# Fitting a nanobody to a ubiquitin-like domain

How can a binder cover greasy side chains without stranding the charges and backbone groups around them, which need partners once water is displaced? That is the problem posed by this site on a ubiquitin-like domain-containing protein from Eubacteriales. All structures and binding effects here are model predictions, not experimental findings.

The target sequence is: MIIIDVEVPLLDKKYDVQIDENTPVYEVKEEITDMICRKEQCVLVGKIERLLIWDMQSGKRLDEKLTAWESGLVTGSRLMLV

The starting nanobody is: EVQLLESGGGEVQPGGSLRLSCAASGFTFSLVVLSWYRQAPGKQREWVSTITVKGIAFYAESVKGRFTISRDNAKNTLYLQMSSLRAEDTAVYYCAKGFTPTSGRRLLQDDIYWGQGTLVTVKP

A model of the two together, with the target as the first chain:
């Protein structure tokens, strides 16, 4: 289990999220999006794959087929969801 | 129709400065999140900076402290002030329109719209 920070500029909010680091990034993105929609009482209208996730440290887009661990995510990693 | 036109690129020496501009039209500029990305030859496009509707700025770690993103909603123009430029900053820089804020509590997914790019070359 690791705790990551997720910045969501569209909502002007940041979320601290606990994830299993063995989870593929595409599933992490789904879990984060679901949590956000429940918390903000909103729904995703488009396709989730159009929502991009970036590592704020490197500026690189995460490979969604890799796990969070394979992507180098650790507690305190900062991600941008745009 | 969304249009994004980047300008201000050019050649500079290491340690030099440039200001990039992005003239925007075809959408309500003040209501969207705006970003700069860059792509060096043979490399993936990478995220550089984002500015929110409220003007809050975010930066990739590699540019923090050297680059400043800003927006002028009266002129529909996004800016990137670059200073302390390094050879690694050499790339084509792209202005990008992010998602339109939702109405009715939707997390809406638009397509990202990109400009044509402006080349920044930092001489070795």
């Amino acid at each position: 289990m690791i705790i990551i920070d997720v910045e969501v500029p569209l909502l002007d909010k940041k979320y601290d999220v606990q994830i299993d680091e063995n989870t593929p990034v595409y599933e992490v993105k789904e879990e984060i999006t679901d949590m956000i929609c429940r918390k903000e009482q909103c729904v995703l209208v488009g396709k989730i794959e159009r929502l991009l996730i970036w590592d704020m440290q490197s500026g690189k887009r995460l490979d969604e087929k890799l796990t969070a661990w394979e992507s180098g995510l650790v507690t305190g990693s900062r991600l941008m969801l745009v | 129709e969304v249009q994004l036109l980047e300008s201000g690129g050019g050649e500079v020496q290491p340690g030099g400065s440039l200001r990039l501009s992005c003239a925007a039209s075809g959408f309500t500029f003040s209501l969207v999140v705006l970003s700069w990305y860059r792509q060096a030859p043979g490399k993936q496009r990478e995220w550089v900076s984002t500015i929110t509707v409220k003007g809050i700025a975010f930066y990739a770690e590699s540019v923090k402290g050297r680059f400043t993103i800003s927006r002028d909603n009266a002129k529909n123009t996004l800016y990137l002030q670059m200073s302390s430029l390094r050879a690694e900053d050499t790339a084509v820089y792209y202005c990008a329109k992010g998602f339109t804020p939702t109405s009715g509590r939707r997390l809406l997914q638009d397509d990202i719209y990109w400009g044509q790019g402006t080349l920044v070359t930092v001489k070795p």

Residues are numbered sequentially along each chain, without an antibody scheme. Each trial edits the best nanobody so far, called the reference, and is judged against it.

## CDR1 and CDR2

Is binding gained or reduced with T52→M and F58→K? Reduced, the model predicts. In the reference, CDR2's T52 rests on target P9, and F58 lies against target E7, M56 and M80. The variant cannot be placed reliably, so its contacts are unknown, and neither edit can be blamed alone.

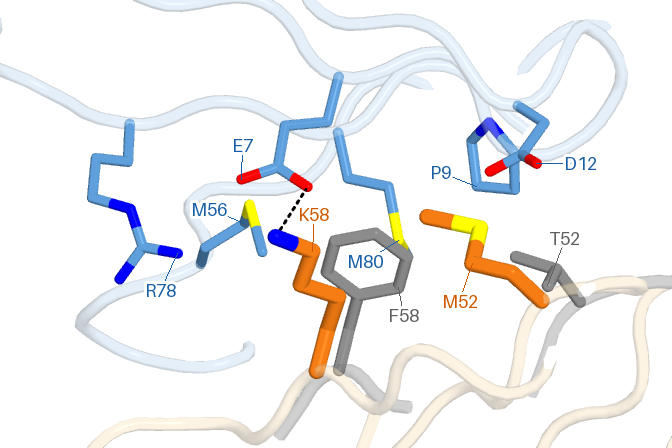
T52→M and F58→K near target E7, P9 and M80, with old side chains gray, new ones orange and target residues blue. Dashes in these pictures mark polar contacts in a single prediction; only those that persist from model to model count as bonds in the text.

Do V33→Y and K54→H improve binding? No, they make predicted binding far worse. CDR1's V33 touches target P9, and CDR2's K54 meets target D12. Tyrosine may crowd the proline, while histidine gives up most of the positive charge beside the aspartate, but no dependable structure confirms either idea.

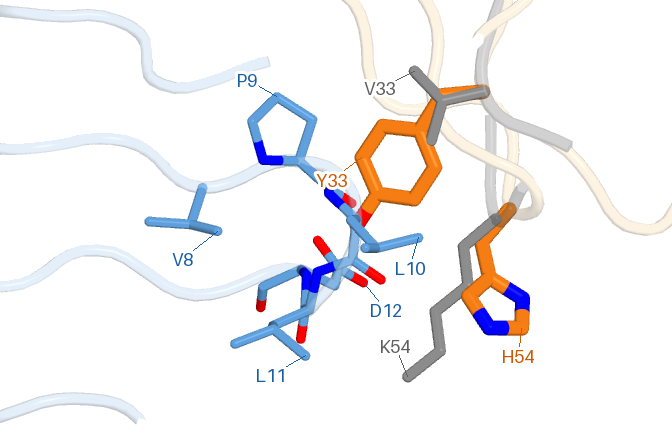
V33→Y and K54→H near target P9 and D12, with the variant laid onto the reference pose.

## CDR3 along a target strand

True or false: P101→I with R105→L changes binding very little? False; modelled binding deteriorates. Binder P101 sits on target L10, while R105 touches target C42 and makes a backbone hydrogen bond with target V43. The new contacts are uncertain, though losing proline's rigidity could loosen the loop.

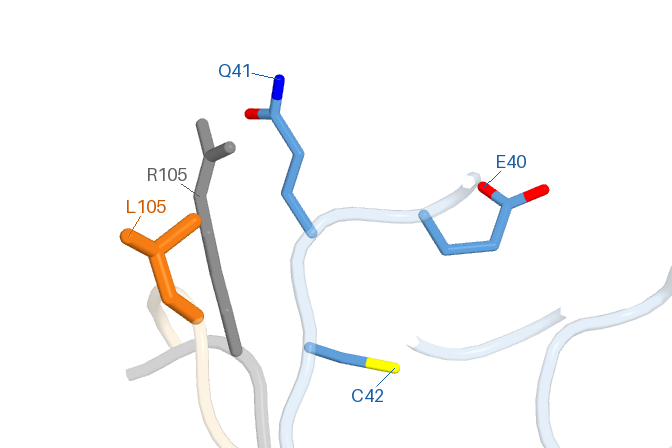
R105→L beside target E40, Q41 and C42.

Can you tell whether R105→I with Q109→A improves affinity? Predicted affinity drops sharply. Binder Q109 lies against target G46 and R50 and hydrogen-bonds to the backbone of target K47. Alanine's side chain cannot make that bond, but with paired edits and no trustworthy pose, the cause stays open.

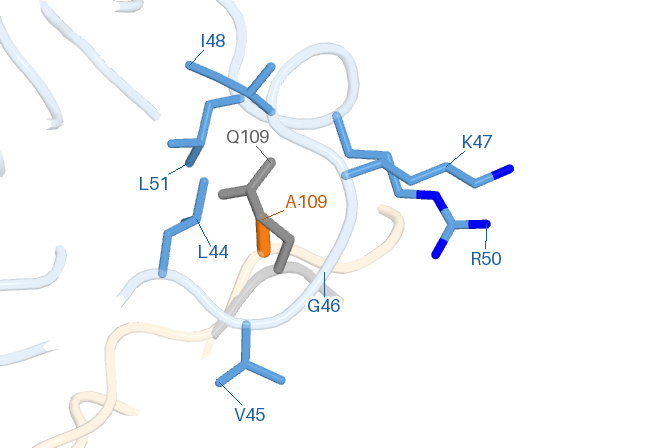
Q109→A near target G46, K47 and R50.

## CDR2 and the target's acidic residues

Is binding gained or reduced with T52→I alone? Greatly reduced, by prediction. Isoleucine adds bulk and removes a hydroxyl where threonine meets target P9. Either could matter, and the variant finds no convincing placement.

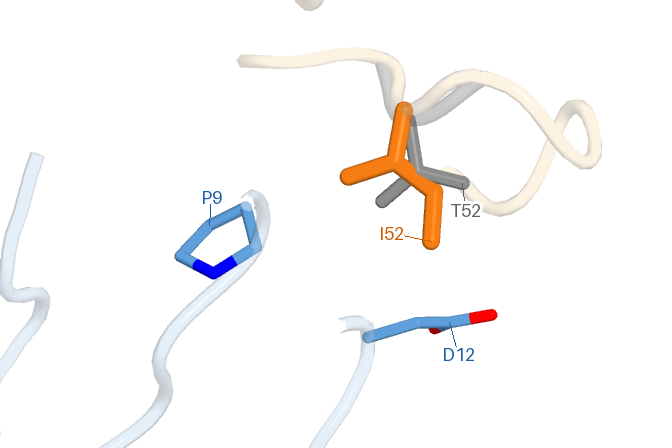
T52→I near target P9 and D12, with the variant laid onto the reference pose.

Does I56→T improve binding? Yes, in the model, and this variant becomes the reference. Both side chains only graze target D12, so the contacts do not explain the gain. A small polar group may simply be a better neighbour for a carboxylate.

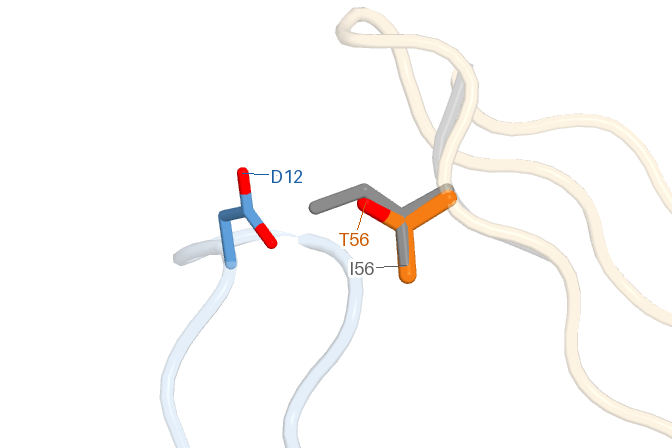
I56→T beside target D12.

## Across the CDR loops

True or false: F58→D with R106→G leaves binding much as it is? False; predicted binding deteriorates badly. Binder F58 covers target E7, M56 and M80, and R106 leans on target V45. The new arrangement is unresolved, but aspartate could repel target E7, and glycine could make CDR3 too flexible.

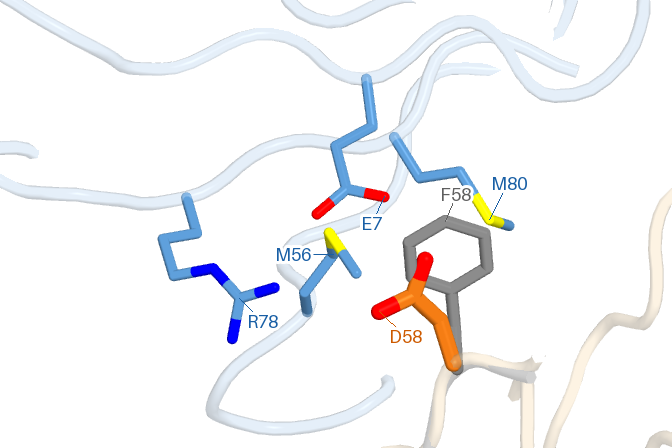
F58→D among target E7, M56, R78 and M80.

Would you expect S103→K with R105→V to improve affinity? Computed affinity drops. Binder position 103 has no lasting target contact before or after, and position 105 keeps its backbone bond to target V43. The contacts leave this loss unexplained.

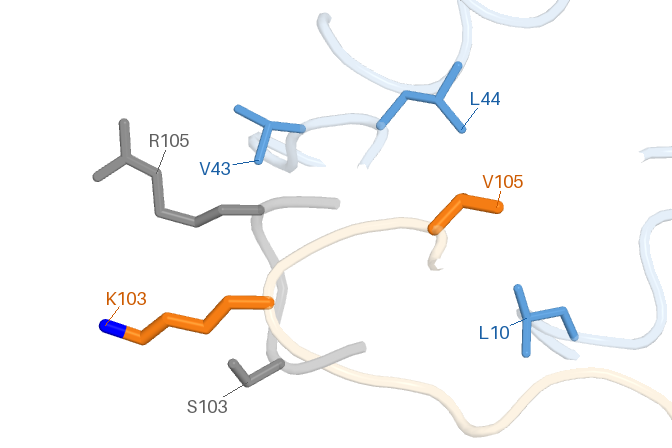
S103→K and R105→V near target L10, V43 and L44, with the reference laid onto the new pose.

Is binding gained or reduced with T52→V? Predicted binding is much reduced, and no reliable pose emerges. Valine nearly matches threonine in shape, so bulk beside target P9 is an unlikely explanation. Methionine, isoleucine and valine all lack the hydroxyl, which suggests that this group matters.

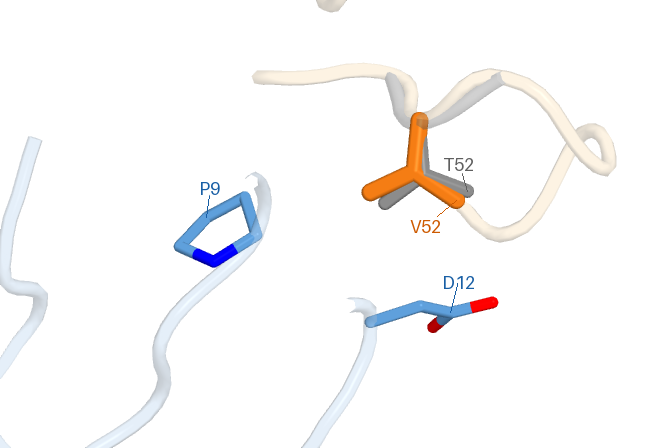
T52→V beside target P9 and D12.

Do V33→L and F99→E improve binding? No, modelled binding is far worse. Binder V33 touches target P9, and CDR3's F99 nestles against target L10, L51 and V82. Burying a charge there would probably be costly, and leucine may crowd the proline, although the variant's placement is uncertain.

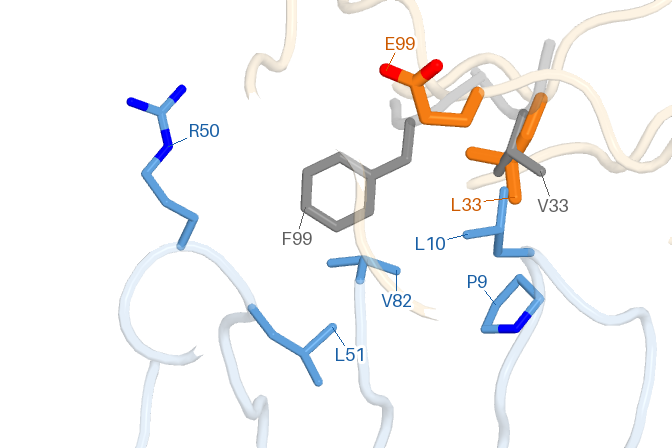
V33→L and F99→E near target P9, L10, L51 and V82.

True or false: T50→E with L107→Y makes little difference? False; predicted binding falls steeply. Binder T50 meets target P9 and M80, while L107 contacts target L11 and L44 and pairs its backbone with target V43 and V45. A charge and a broad ring may each fit these nonpolar spots poorly, but there is no firm pose to check.

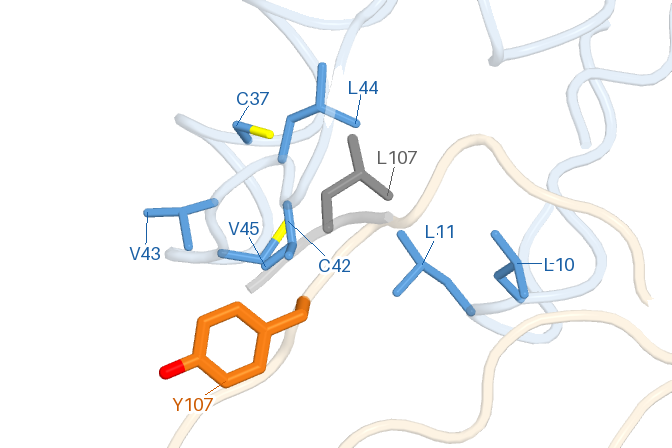
L107→Y near target L11, V43, L44 and V45.

## CDR3 between the target's strand and helix

Can you say whether Q109→G improves affinity? Predicted affinity is steady, so the reference stays. In this reference Q109 only brushes target V45, whereas glycine forms a backbone hydrogen bond with it. That gain may be offset as binder F99 loses contact with target L51 and V82, and binder P101 with target L10.

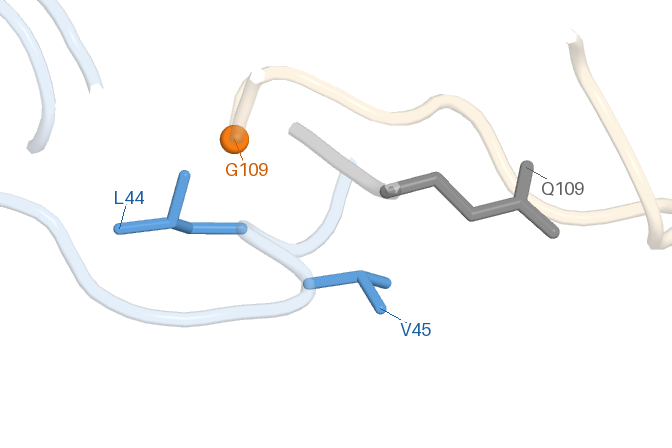
Q109→G near target L44 and V45, with the reference laid onto the new pose.

Is binding gained or reduced with L107→M? Neither; the prediction is about the same, and the edit is not kept. Methionine trades target L11 and L44 for T33, I36, C37 and C42, keeping the backbone bond to target V43 but not V45. Binder F99 and P101 also slip off target L51 and L10, respectively, so gains and losses plausibly cancel.

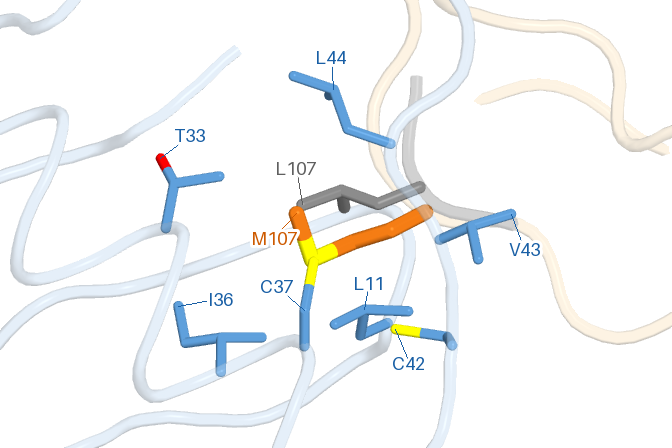
L107→M among target T33, I36, C37 and C42.

Do R106→M and L107→V improve binding? Yes, the model says, and the pair enters the reference. Where R106 leans on target V45, M106 settles against target L11, C37, C42 and L44 and takes over the backbone bonds to V43 and V45. Binder V107 merely skims target L10 and V45.

The loop appears to shift register, with a flexible, nonpolar methionine doing leucine's former job. Binder T52, F58 and F99 also gain contacts with target D12, P9 and R50, respectively. Neither edit is tested alone, so the credit belongs to the pair.

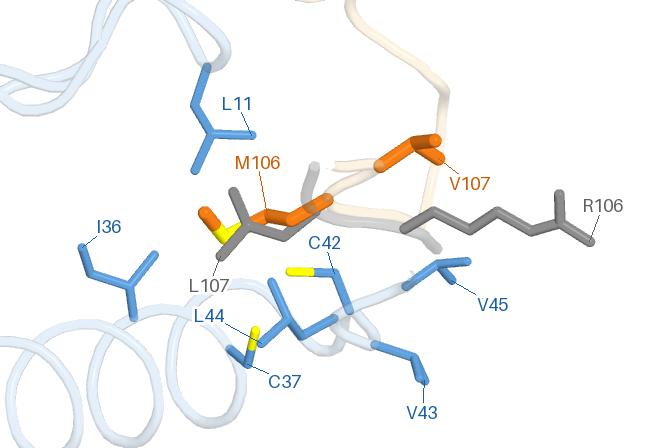
R106→M and L107→V near target L11, C37, L44 and V45.

True or false: M106→W changes binding very little? False; computed binding deteriorates. Tryptophan keeps the backbone bonds and reaches further, to target V8, L10, T33, I36 and L51, while binder V33 picks up target L10. Wider contact does not account for a loss; perhaps the rigid ring strains the pocket.

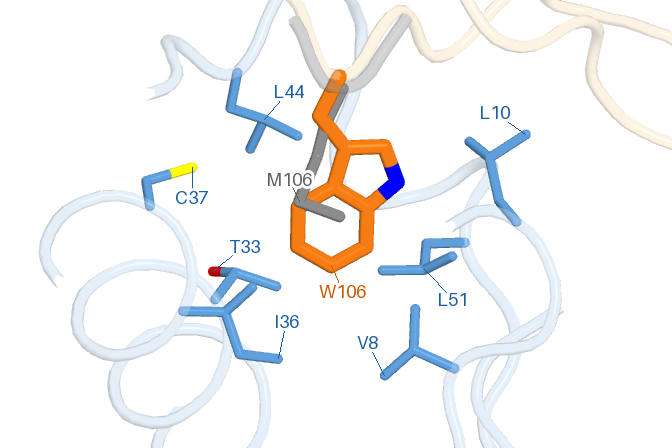
M106→W among target V8, L10, T33, I36 and L51.

## CDR2 beside target E7 and P9

Would you expect F58→S to improve affinity? Predicted affinity improves greatly, making this the reference. The ring's contacts with target E7, P9, M56 and M80 give way to a hydrogen bond from serine to E7. Binder T52 gains a hydrogen bond to target D12 and binder E61 a salt bridge to target R78, although binder D111 loses a backbone hydrogen bond to target R50. A small hydroxyl side chain probably suits the glutamate and lets nearby polar partners meet.

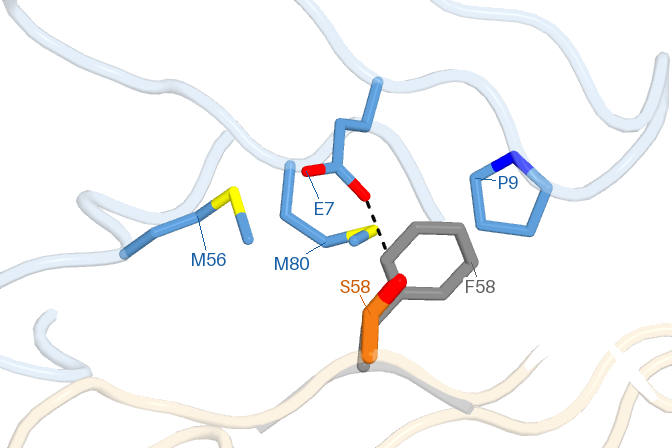
F58→S near target E7, P9, M56 and M80.

Is binding gained or reduced with T50→W? Sharply reduced, in the model. Tryptophan keeps target P9 and adds E7, but its neighbours seem to pay for the bulk. Binder W47 exchanges packing on target W54 for G59, binder T52 leaves target P9, and binder T56 loses its hydrogen bond to target D12.

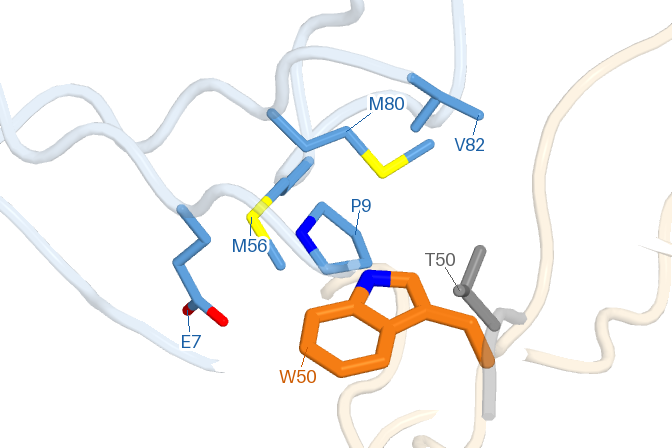
T50→W near target E7, P9 and M80.

## The whole interface

The best design carries I56→T, F58→S, R106→M and L107→V. It is predicted to bind far better than the start, with a confidently modelled interface.

Its sequence is: EVQLLESGGGEVQPGGSLRLSCAASGFTFSLVVLSWYRQAPGKQREWVSTITVKGTASYAESVKGRFTISRDNAKNTLYLQMSSLRAEDTAVYYCAKGFTPTSGRMVLQDDIYWGQGTLVTVKP

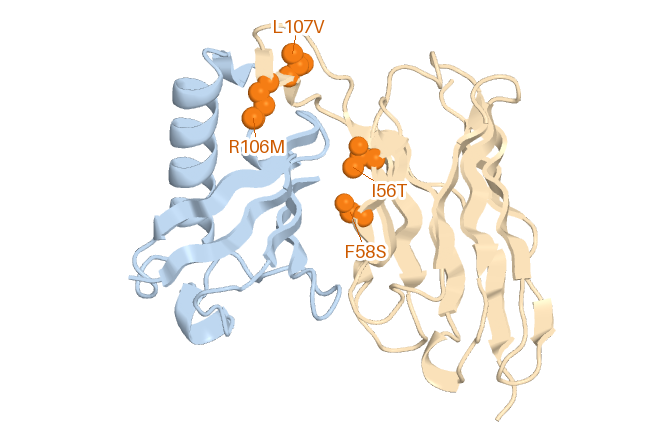
The final complex, with the target pale blue, the binder pale orange and side chains that differ from the start as orange spheres.

The predictions favor small hydroxyl side chains in CDR2: T52 and T56 facing target D12, and S58 facing target E7. They favor compact residues at binder positions 33 and 50 against target P9. Framework Y37 and W47, never varied here, cover target W54.

In CDR3, the favored design runs its backbone along target V43, V45 and K47 through G104, M106 and L108. Nonpolar side chains anchor it, with M106 against target L11, C37 and L44, and F99 against target L10 and L51.

Single edits argue against isoleucine or valine at binder position 52 and tryptophan at 50 or 106. Paired edits warn, less certainly, against charges at 50, 58 or 99, larger residues at 33, and aliphatic replacements for R105.